# Side-chain swaps in a minibinder against a putative dUTPase

The target is a putative dUTPase, or possibly one domain of it: MIQELVTTDLSKLFRKQHELDTGIIIQHDLYNVDLKQMRRLALFDELAELLNKTKCHKFWSEKQASDREALEKNGADFEDLLEEYVDGWHFLLSIGNDLEVPEIHHGIDIQKDFNAQFDNLLSVISIVCSEVGWLLYVNLYKGLATHYGFTWEQILVAYDKKYEINLERQRNHY

The starting design is a 78-residue minibinder: MRKEPLTPEQQQEMERLLVDAYREIQARGLTVNTKEFAALVKEVLSEPLSADDFEPHKARARRKLERIFEEAARRAAQ

The predicted pose of the binder on its target:
């Protein structure tokens, strides 16, 4: 349901992400390091990995997919796509916490297809470490979920799964 | 004339202007060209300024935002 994505309360996700980020900062002694550039590059890295798995740009490949129907026809692994999509949320929430953005977000930006959606995300990523750039990106990123057919509930469940794994790793120093 | 980056205070003021504009567009149910809006944000926040150019810079940003708003409203009316 697109309505579930239009208004999102990110407060619990921000708190969980803050806990994870704080652990990383302590473990690596990053208290006095400006992480804006590295967070932006990490977000870009996750966006690129998701694009690579979606294959909407691969005009040379028989597996090229412009929409969900094409992905299904090609036998895409939607659980793997969801996991990769959620990795993007981790860094987006990390940036939002650093910027101290509001926790309730209204809006969604749904572009024509996968290629338009990724291209718009790419156009915004260089300004994502500003409040306005972050707002543009989060609305586009919510829009990206609609092209896969991910529900907000699915995203939350997948985030929690990854959060528990990451939290356990920190407690065990892995 | 030497140009310098926005001060932190100037940047915060410009970011507030841009955020308020984006939220107003959304509140009216309008859709913007996201690449065009992002390009404006880059220009406004990244362009170094000569001394005493901040107020003219802010005024130019407002005019560009008004044009973006008018185009979005025009598209919605079609």
């Amino acid at each position: 349901m697109i309505q579930e994505l239009v208004t999102t309360d990110l407060s619990k996700l921000f708190r969980k992400q803050h806990e994870l980020d704080t652990g990383i900062i302590i473990q690596h002694d990053l208290y006095n390091v400006d992480l804006k550039q590295m967070r932006r590059l990490a977000l870009f890295d996750e966006l690129a990995e998701l694009l690579n798995k979606t294959k909407c740009h691969k005009f040379w490949s028989e597996k090229q997919a412009s929409d969900r129907e094409a992905l299904e026809k090609n036998g895409a692994d939607f659980e793997d796509l969801l996991e990769e999509y959620v990795d993007g949320w981790h860094f987006l929430l990390s940036i939002g916490n650093d910027l101290e953005v509001p926790e309730i977000h209204h809006g969604i930006d749904i572009q024509k297809d996968f290629n338009a959606q990724f291209d718009n995300l790419l156009s915004v990523i260089s300004i994502v470490c500003s409040e306005v750039g972050w707002l543009l990106y989060v609305n586009l990123y919510k829009g990206l979920a609609t092209h896969y057919g991910f529900t907000w509930e699915q995203i939350l469940v997948a985030y929690d799964k990854k959060y528990e794994i990451n939290l356990e790793r920190q407690r065990n120093h892995y | 004339m030497r140009k310098e980056p926005l001060t932190p205070e100037q940047q915060q003021e410009m970011e507030r202007l841009l955020v308020d504009a984006y939220r107003e567009i959304q509140a009216r149910g309008l859709t913007v060209n996201t690449k065009e809006f992002a390009a404006l944000v880059k220009e406004v926040l990244s362009e170094p300024l000569s001394a005493d150019d901040f107020e003219p810079h802010k005024a130019r940003a407002r005019r560009k935002l008004e044009r973006i708003f008018e185009e979005a409203a025009r598209r919605a009316a079609q």

The site is mainly helical. Its nonpolar residues, Val124, Ile127, Val132, Leu135, Leu136 and Leu140, are accompanied by polar ones such as Asp109, Asp119, Asn120, Ser123, Glu131 and Asn139. The binder's first helix lies along the stretch from Glu131 to Asn139, while its second reaches across to Asp119 and Ile127. Here, every residue numbered above 100 is the target's, and all others are the binder's.

Nothing has been tested at the bench, so both the structures and the effects on binding are a model's predictions. Each step applies one or more swaps to the incumbent, the best design so far, and is judged against it.

## Valine 19 to asparagine, alanine 38 to aspartate, valine 41 to alanine

Val19, on the first helix, rests against Glu131, Val132 and Leu135. On the second, Ala38 grazes Ser123, Val124 and Ile127, and Val41 meets Ile127 and Val132. With all three replaced, the design is much less likely to bind, by the model, and cannot be placed reliably. Adding polar groups while removing nonpolar surface probably suits this patch poorly, though no single swap can be blamed.

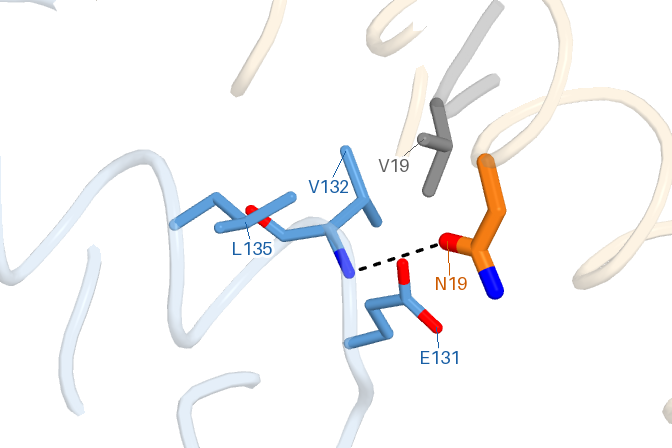
Valine 19 to asparagine beside Glu131, Val132 and Leu135, with the old side chain gray, the new one orange and target residues blue. Each close-up shows one of several predicted models, with close polar atoms joined by dashes; the text follows the consensus of the predictions, so the two can differ.

## Arginine 23 to aspartate, lysine 35 to glutamate, alanine 38 to tyrosine

Arg23 on the first helix forms a salt bridge with Glu131, Lys35 on the second forms one with Asp119, and Ala38 sits lightly by Val124. The combination is computed to be strongly unfavorable. Tyr38 hydrogen-bonds to Asp109 and meets Val124, Leu136 and Leu140, but Thr34 loses Asp109 and Leu140, and neither new acid keeps a stable contact. Charge reversal opposite the target's carboxylates plausibly contributes.

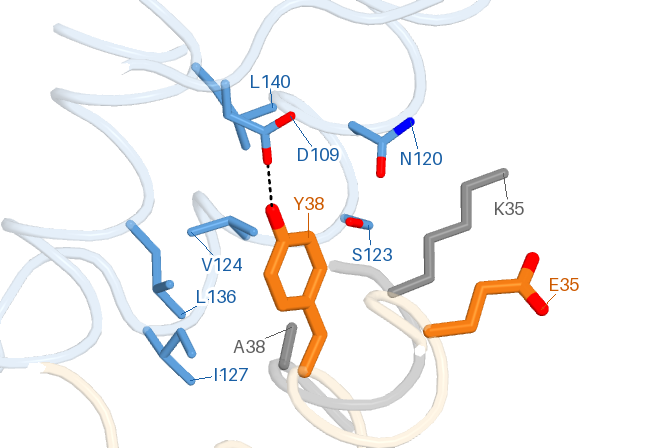
Alanine 38 to tyrosine and lysine 35 to glutamate, with Asp109, Asn120, Val124 and Leu140.

## Glutamate 15 to arginine

Glu15, on the first helix, only brushes Ser130 and Glu131. With arginine there, the model rates binding less likely. Arg15 finds no lasting partner despite the nearby Glu131, which suggests that opposite charges are not enough without suitable geometry.

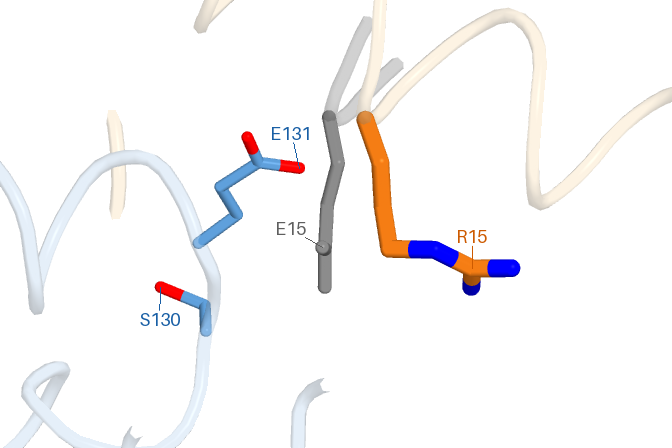
Glutamate 15 to arginine near Ser130 and Glu131.

## Valine 19 to asparagine, alanine 38 to histidine, valine 41 to leucine

Both valines touch Val132, and Ala38 lies just within reach of Val124 and Ile127. These swaps are computed to be highly unfavorable, and no dependable arrangement emerges. Larger side chains may crowd the second helix against the target, or the polar Asn19 may sit badly on a nonpolar surface.

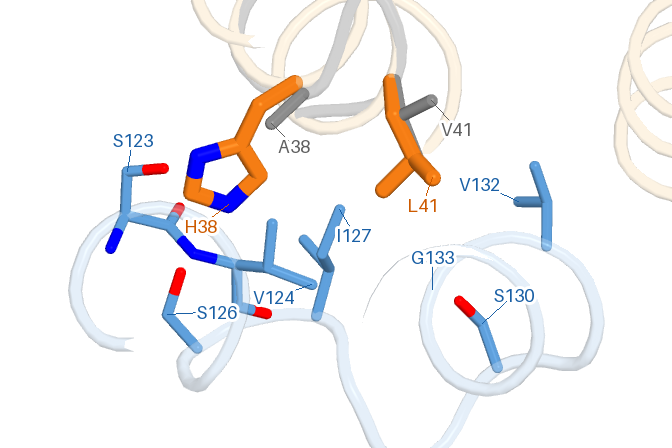
Alanine 38 to histidine and valine 41 to leucine, overlaid on the incumbent's pose near Val124, Ile127 and Val132.

## Arginine 23 to glutamine, lysine 35 to glutamine, leucine 45 to glutamate

Arg23 and Lys35 pair with Glu131 and Asp119, while Leu45 on the second helix scarcely reaches Ser130. The predicted likelihood of binding is about unchanged, and the incumbent stays. Gln23 lies against Leu135, Gln35 against Asn120 and Ser123, and Glu45 remains peripheral. Glu15 gains hydrogen bonds to the backbone of Glu131 and Val132, although it nears the like charge of Glu131. The salt bridges may be dispensable, or the new contacts may offset their loss.

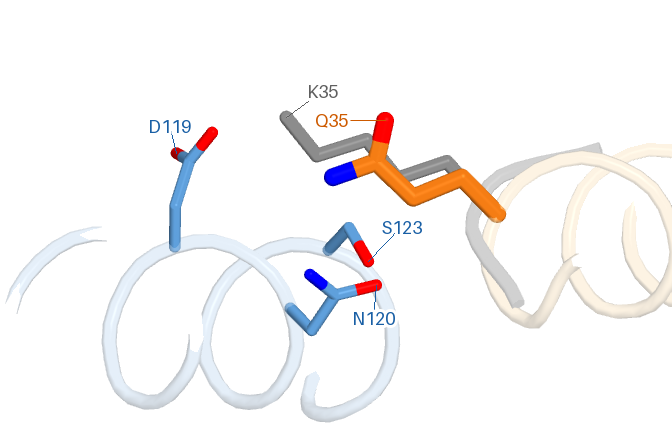
Lysine 35 to glutamine beside Asp119, Asn120 and Ser123.

## Valine 19 to alanine

This step shortens the branched side chain that touches Glu131, Val132 and Leu135. The design is more likely to bind, by the model, and becomes the incumbent. Ala19 keeps Glu131 and Val132, Arg23 takes up the contact with Leu135, and Gln26 gains a hydrogen bond to Asn139. A lone methyl group may let the first helix settle more closely, which the larger asparagine would not.

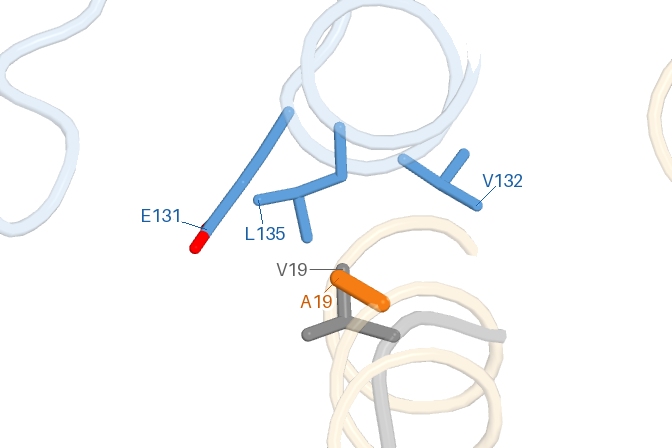
Valine 19 to alanine against Glu131, Val132 and Leu135.

## Alanine 38 to tryptophan

In the new incumbent, Ala38 skims Ser123, Val124, Ile127 and Leu136. Tryptophan is computed to be very unfavorable, leaving the binder without a credible placement. The sparse contacts of alanine apparently do not signal spare room, and a bulky ring probably holds the second helix off the target.

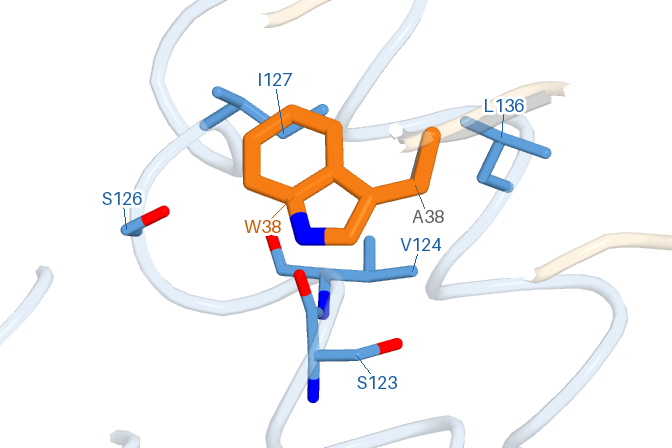
Alanine 38 to tryptophan, overlaid on the incumbent's pose among Ser123, Val124, Ile127 and Leu136.

## Glutamine 26 to arginine

Gln26, on the first helix, hydrogen-bonds to Asn139. The swap makes binding less likely in the model. Arg26 bonds instead to the backbone of Ile108, an exchange that may not repay the cost of ordering a long, charged side chain.

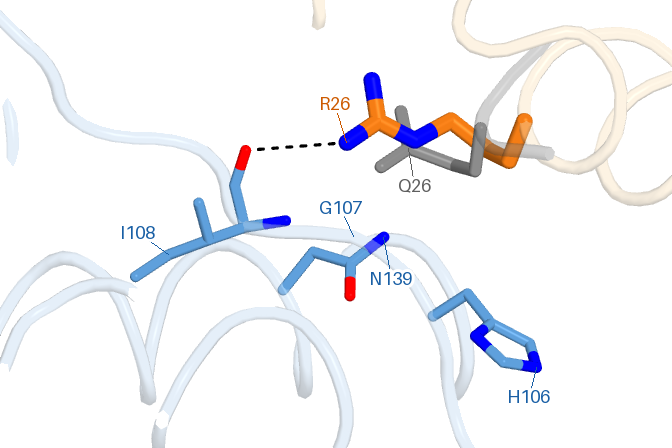
Glutamine 26 to arginine with His106, Gly107, Ile108 and Asn139.

## Glutamate 15 to tyrosine, arginine 23 to lysine, alanine 38 to glutamine

Glu15 now rests on Ser130, Arg23 engages Glu131 and Leu135, and Ala38 faces Val124 and its neighbors. By the model, this variant is far less likely to bind, and its position is uncertain. Crowding at position 38 would fit the tryptophan result, but this step does not separate the swaps.

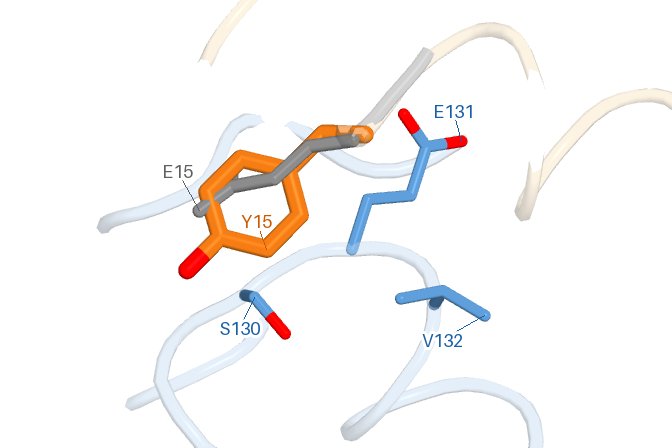
Glutamate 15 to tyrosine, overlaid on the incumbent's pose by Ser130, Glu131 and Val132.

## Glutamate 15 to glutamine, alanine 38 to glutamate, lysine 42 to glutamate

Glu15 touches Ser130 and Ala38 grazes Val124. Lys42, on the second helix, lies along Ile127 and hydrogen-bonds to the Ser123 backbone. The computed effect is strongly unfavorable, with no trustworthy complex to inspect. A carboxylate at position 38 would probably be costly to bury, and the added acids may be repelled by those of the site.

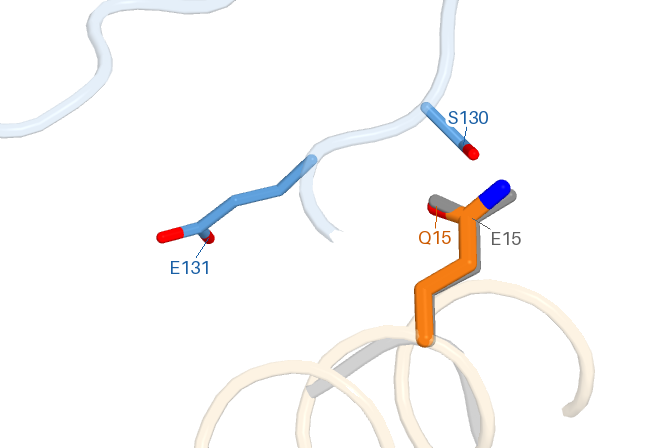
Glutamate 15 to glutamine, overlaid on the incumbent's pose by Ser130 and Glu131.

## Lysine 42 to arginine

Here Lys42, with its contacts to Ser123 and Ile127, changes alone. The swap is computed to be about neutral and is not kept. Arg42 reproduces both interactions, so either long, basic side chain appears to serve.

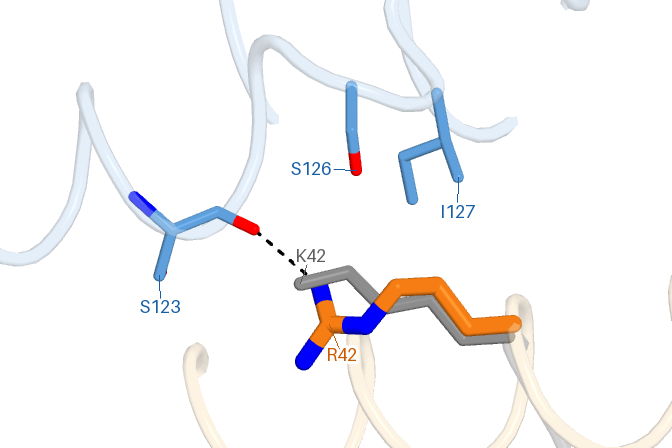
Lysine 42 to arginine beside Ser123, Ser126 and Ile127.

## Leucine 18 to histidine, lysine 35 to tryptophan, valine 41 to leucine

Leu18 on the first helix touches Val132, Lys35 meets Asp119 and Asn120, and Val41 spans Ile127 and Val132. The model finds the variant much less likely to bind. His18 keeps Val132 and Trp35 engages Asp119, Leu122 and Ser123, but Leu41 loses Val132. Thr34 trades Asp109 and Leu140 for Asn120 and Ser123, and Lys42 loses its backbone bond. Together these changes suggest that the second helix shifts into a poorer fit.

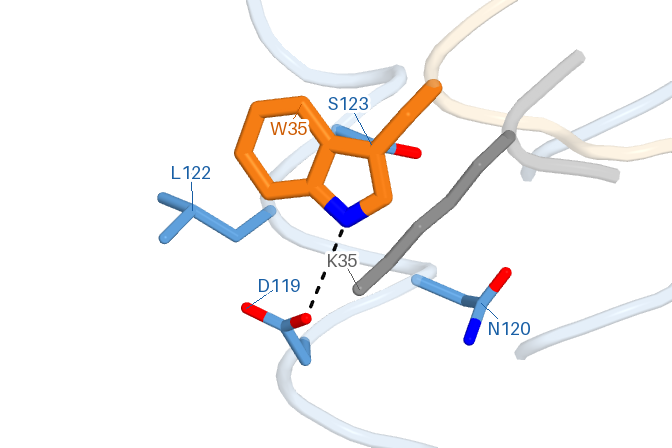
Lysine 35 to tryptophan with Asp119, Asn120, Leu122 and Ser123.

## Arginine 23 to lysine

Arg23 pairs with Glu131 and leans on Leu135. With lysine, binding is predicted to be about as likely as before, and the incumbent stands. Lys23 preserves both contacts, presumably because it too offers a positive charge on a nonpolar stem.

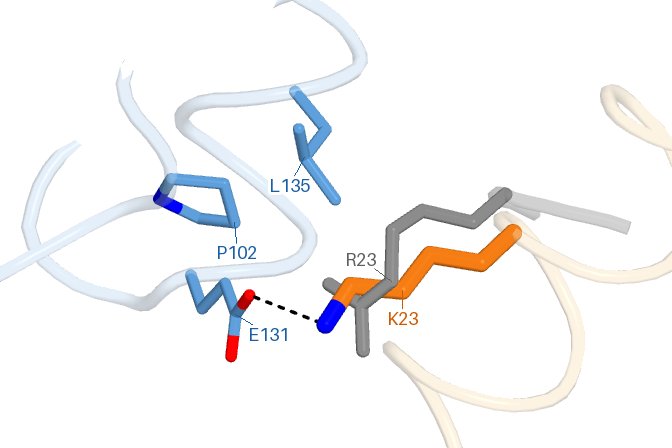
Arginine 23 to lysine near Pro102, Glu131 and Leu135.

## Tyrosine 22 to alanine

Tyr22, on the first helix, covers Leu135 and Leu136 and hydrogen-bonds to Asn139. Removing its ring is computed to be highly unfavorable. Ala22 hardly reaches Val132 and Leu135, and Glu15 loses Ser130. Arg23 and Gln26 gain packing on Pro102 and Asn139 respectively, without making up the difference. The tyrosine appears to be an anchor, combining a broad nonpolar face with a polar tip.

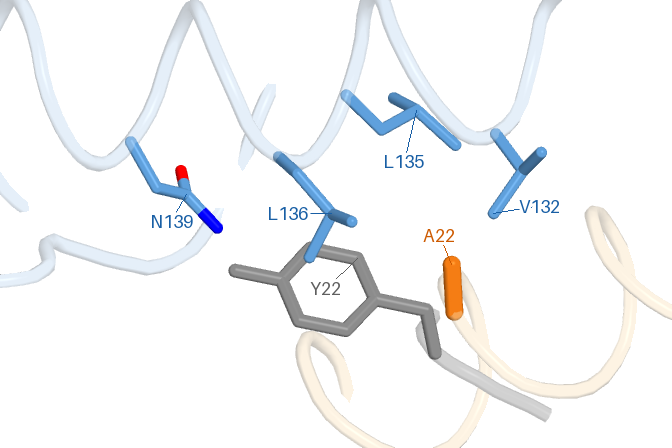
Tyrosine 22 to alanine opposite Val132, Leu135, Leu136 and Asn139.

## Glutamine 26 to methionine, threonine 34 to valine, phenylalanine 37 to tyrosine

Gln26 bonds to Asn139. On the second helix, Thr34 bonds to Asp109 and touches Leu140, and Phe37 rests on Leu136. Together the swaps are computed to be favorable, and all three join Ala19 in the incumbent.

Val34 fits against Asn120 and Leu140, Tyr37 reaches Val132 as well as Leu136, and Met26 lightly brushes His106, Gly107 and Asn139. Lys35 loses its packing against Asp119 and Asn120. Better coverage of nonpolar surface may outweigh the lost hydrogen bonds, for which water competes, but the credit belongs to the set.

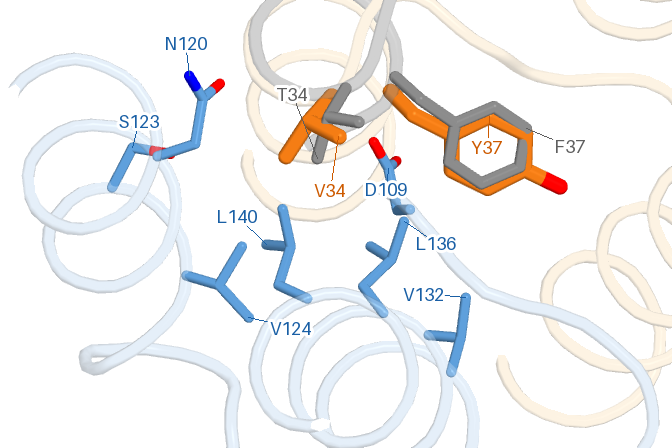
Threonine 34 to valine and phenylalanine 37 to tyrosine, with Asp109, Asn120, Val132, Leu136 and Leu140.

## Alanine 19 to arginine, tyrosine 22 to aspartate, methionine 26 to glutamine

Ala19 sits on Glu131 and Val132, Tyr22 holds Leu135, Leu136 and Asn139, and Met26 skirts Gly107. The resulting design is far less likely to bind, by the model, which settles on no clear placement. Losing the tyrosine ring could be enough to explain this, and a long side chain at position 19 may add to the cost.

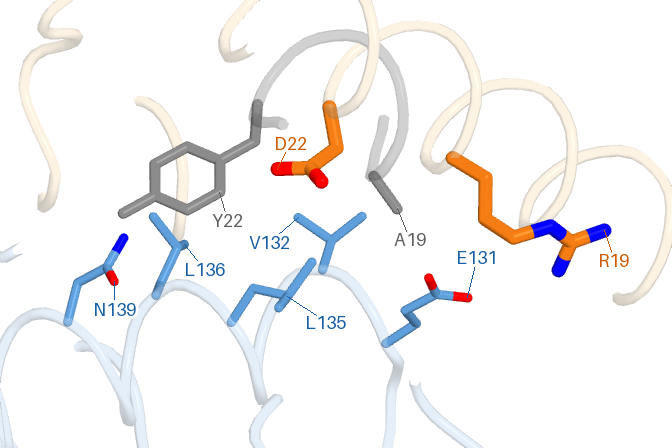
Alanine 19 to arginine and tyrosine 22 to aspartate, with Glu131, Val132, Leu135, Leu136 and Asn139.

## Glutamate 15 to aspartate

In the incumbent, Glu15 makes only glancing contact with Ser130. Shortening it by one methylene is computed to be favorable, and the swap is kept. Asp15 nestles against Ser130 and Glu131 and hydrogen-bonds to the backbone of Glu131 and Val132. These residues begin a target helix, where free backbone NH groups commonly welcome a carboxylate. Aspartate probably reaches them with less flexibility to lose than glutamate, whereas arginine's side chain cannot accept such bonds.

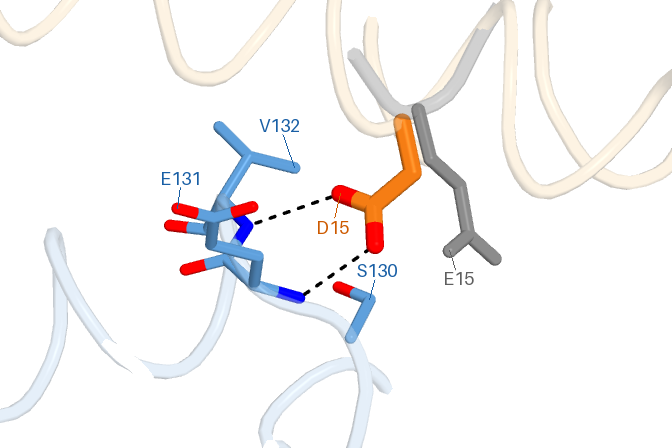
Glutamate 15 to aspartate beside Ser130, Glu131 and Val132.

## The resulting design and what the target wants

The best design overall is: MRKEPLTPEQQQEMDRLLADAYREIMARGLTVNVKEYAALVKEVLSEPLSADDFEPHKARARRKLERIFEEAARRAAQ

It carries glutamate 15 to aspartate, valine 19 to alanine, glutamine 26 to methionine, threonine 34 to valine and phenylalanine 37 to tyrosine. By the model, it is far more likely to bind than the starting design, and its interface is predicted with confidence.

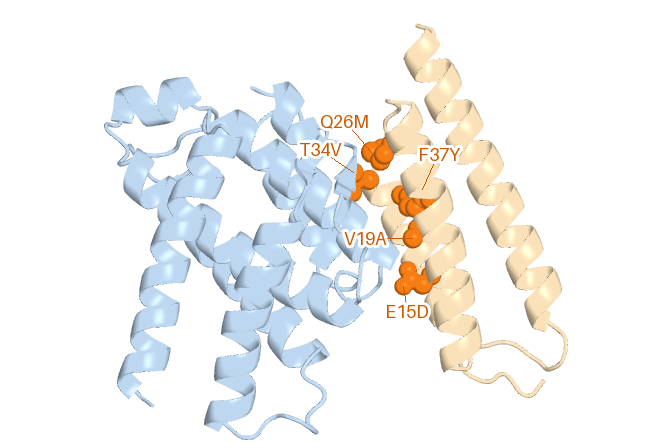
The final complex, with the target pale blue, the binder pale orange and the side chains that differ from the start as orange spheres.

On the first helix, the predictions favor tyrosine at position 22 to cover Leu135 and Leu136 and bond to Asn139, a small residue at 19, and a short acid at 15 for the backbone of Glu131 and Val132. Leu18 joins Tyr37 and Val41 of the second helix in surrounding Val132. Nonpolar side chains at 26 and 34, lying on Gly107 and Leu140 respectively, are favored as a group with Tyr37.

The basic positions appear more tolerant. Arginine and lysine serve about equally at 23 and 42, and glutamine at 23 and 35 is accepted in the combination tried.

The predictions argue against removing the ring at 22, placing arginine at 15 or 26, and enlarging Ala38. Every variant with a larger residue at 38 fares far worse, although only tryptophan is tried alone. Acids at 23, 35 and 42 and replacements for Val41 also warrant caution, on the weaker evidence of combined swaps.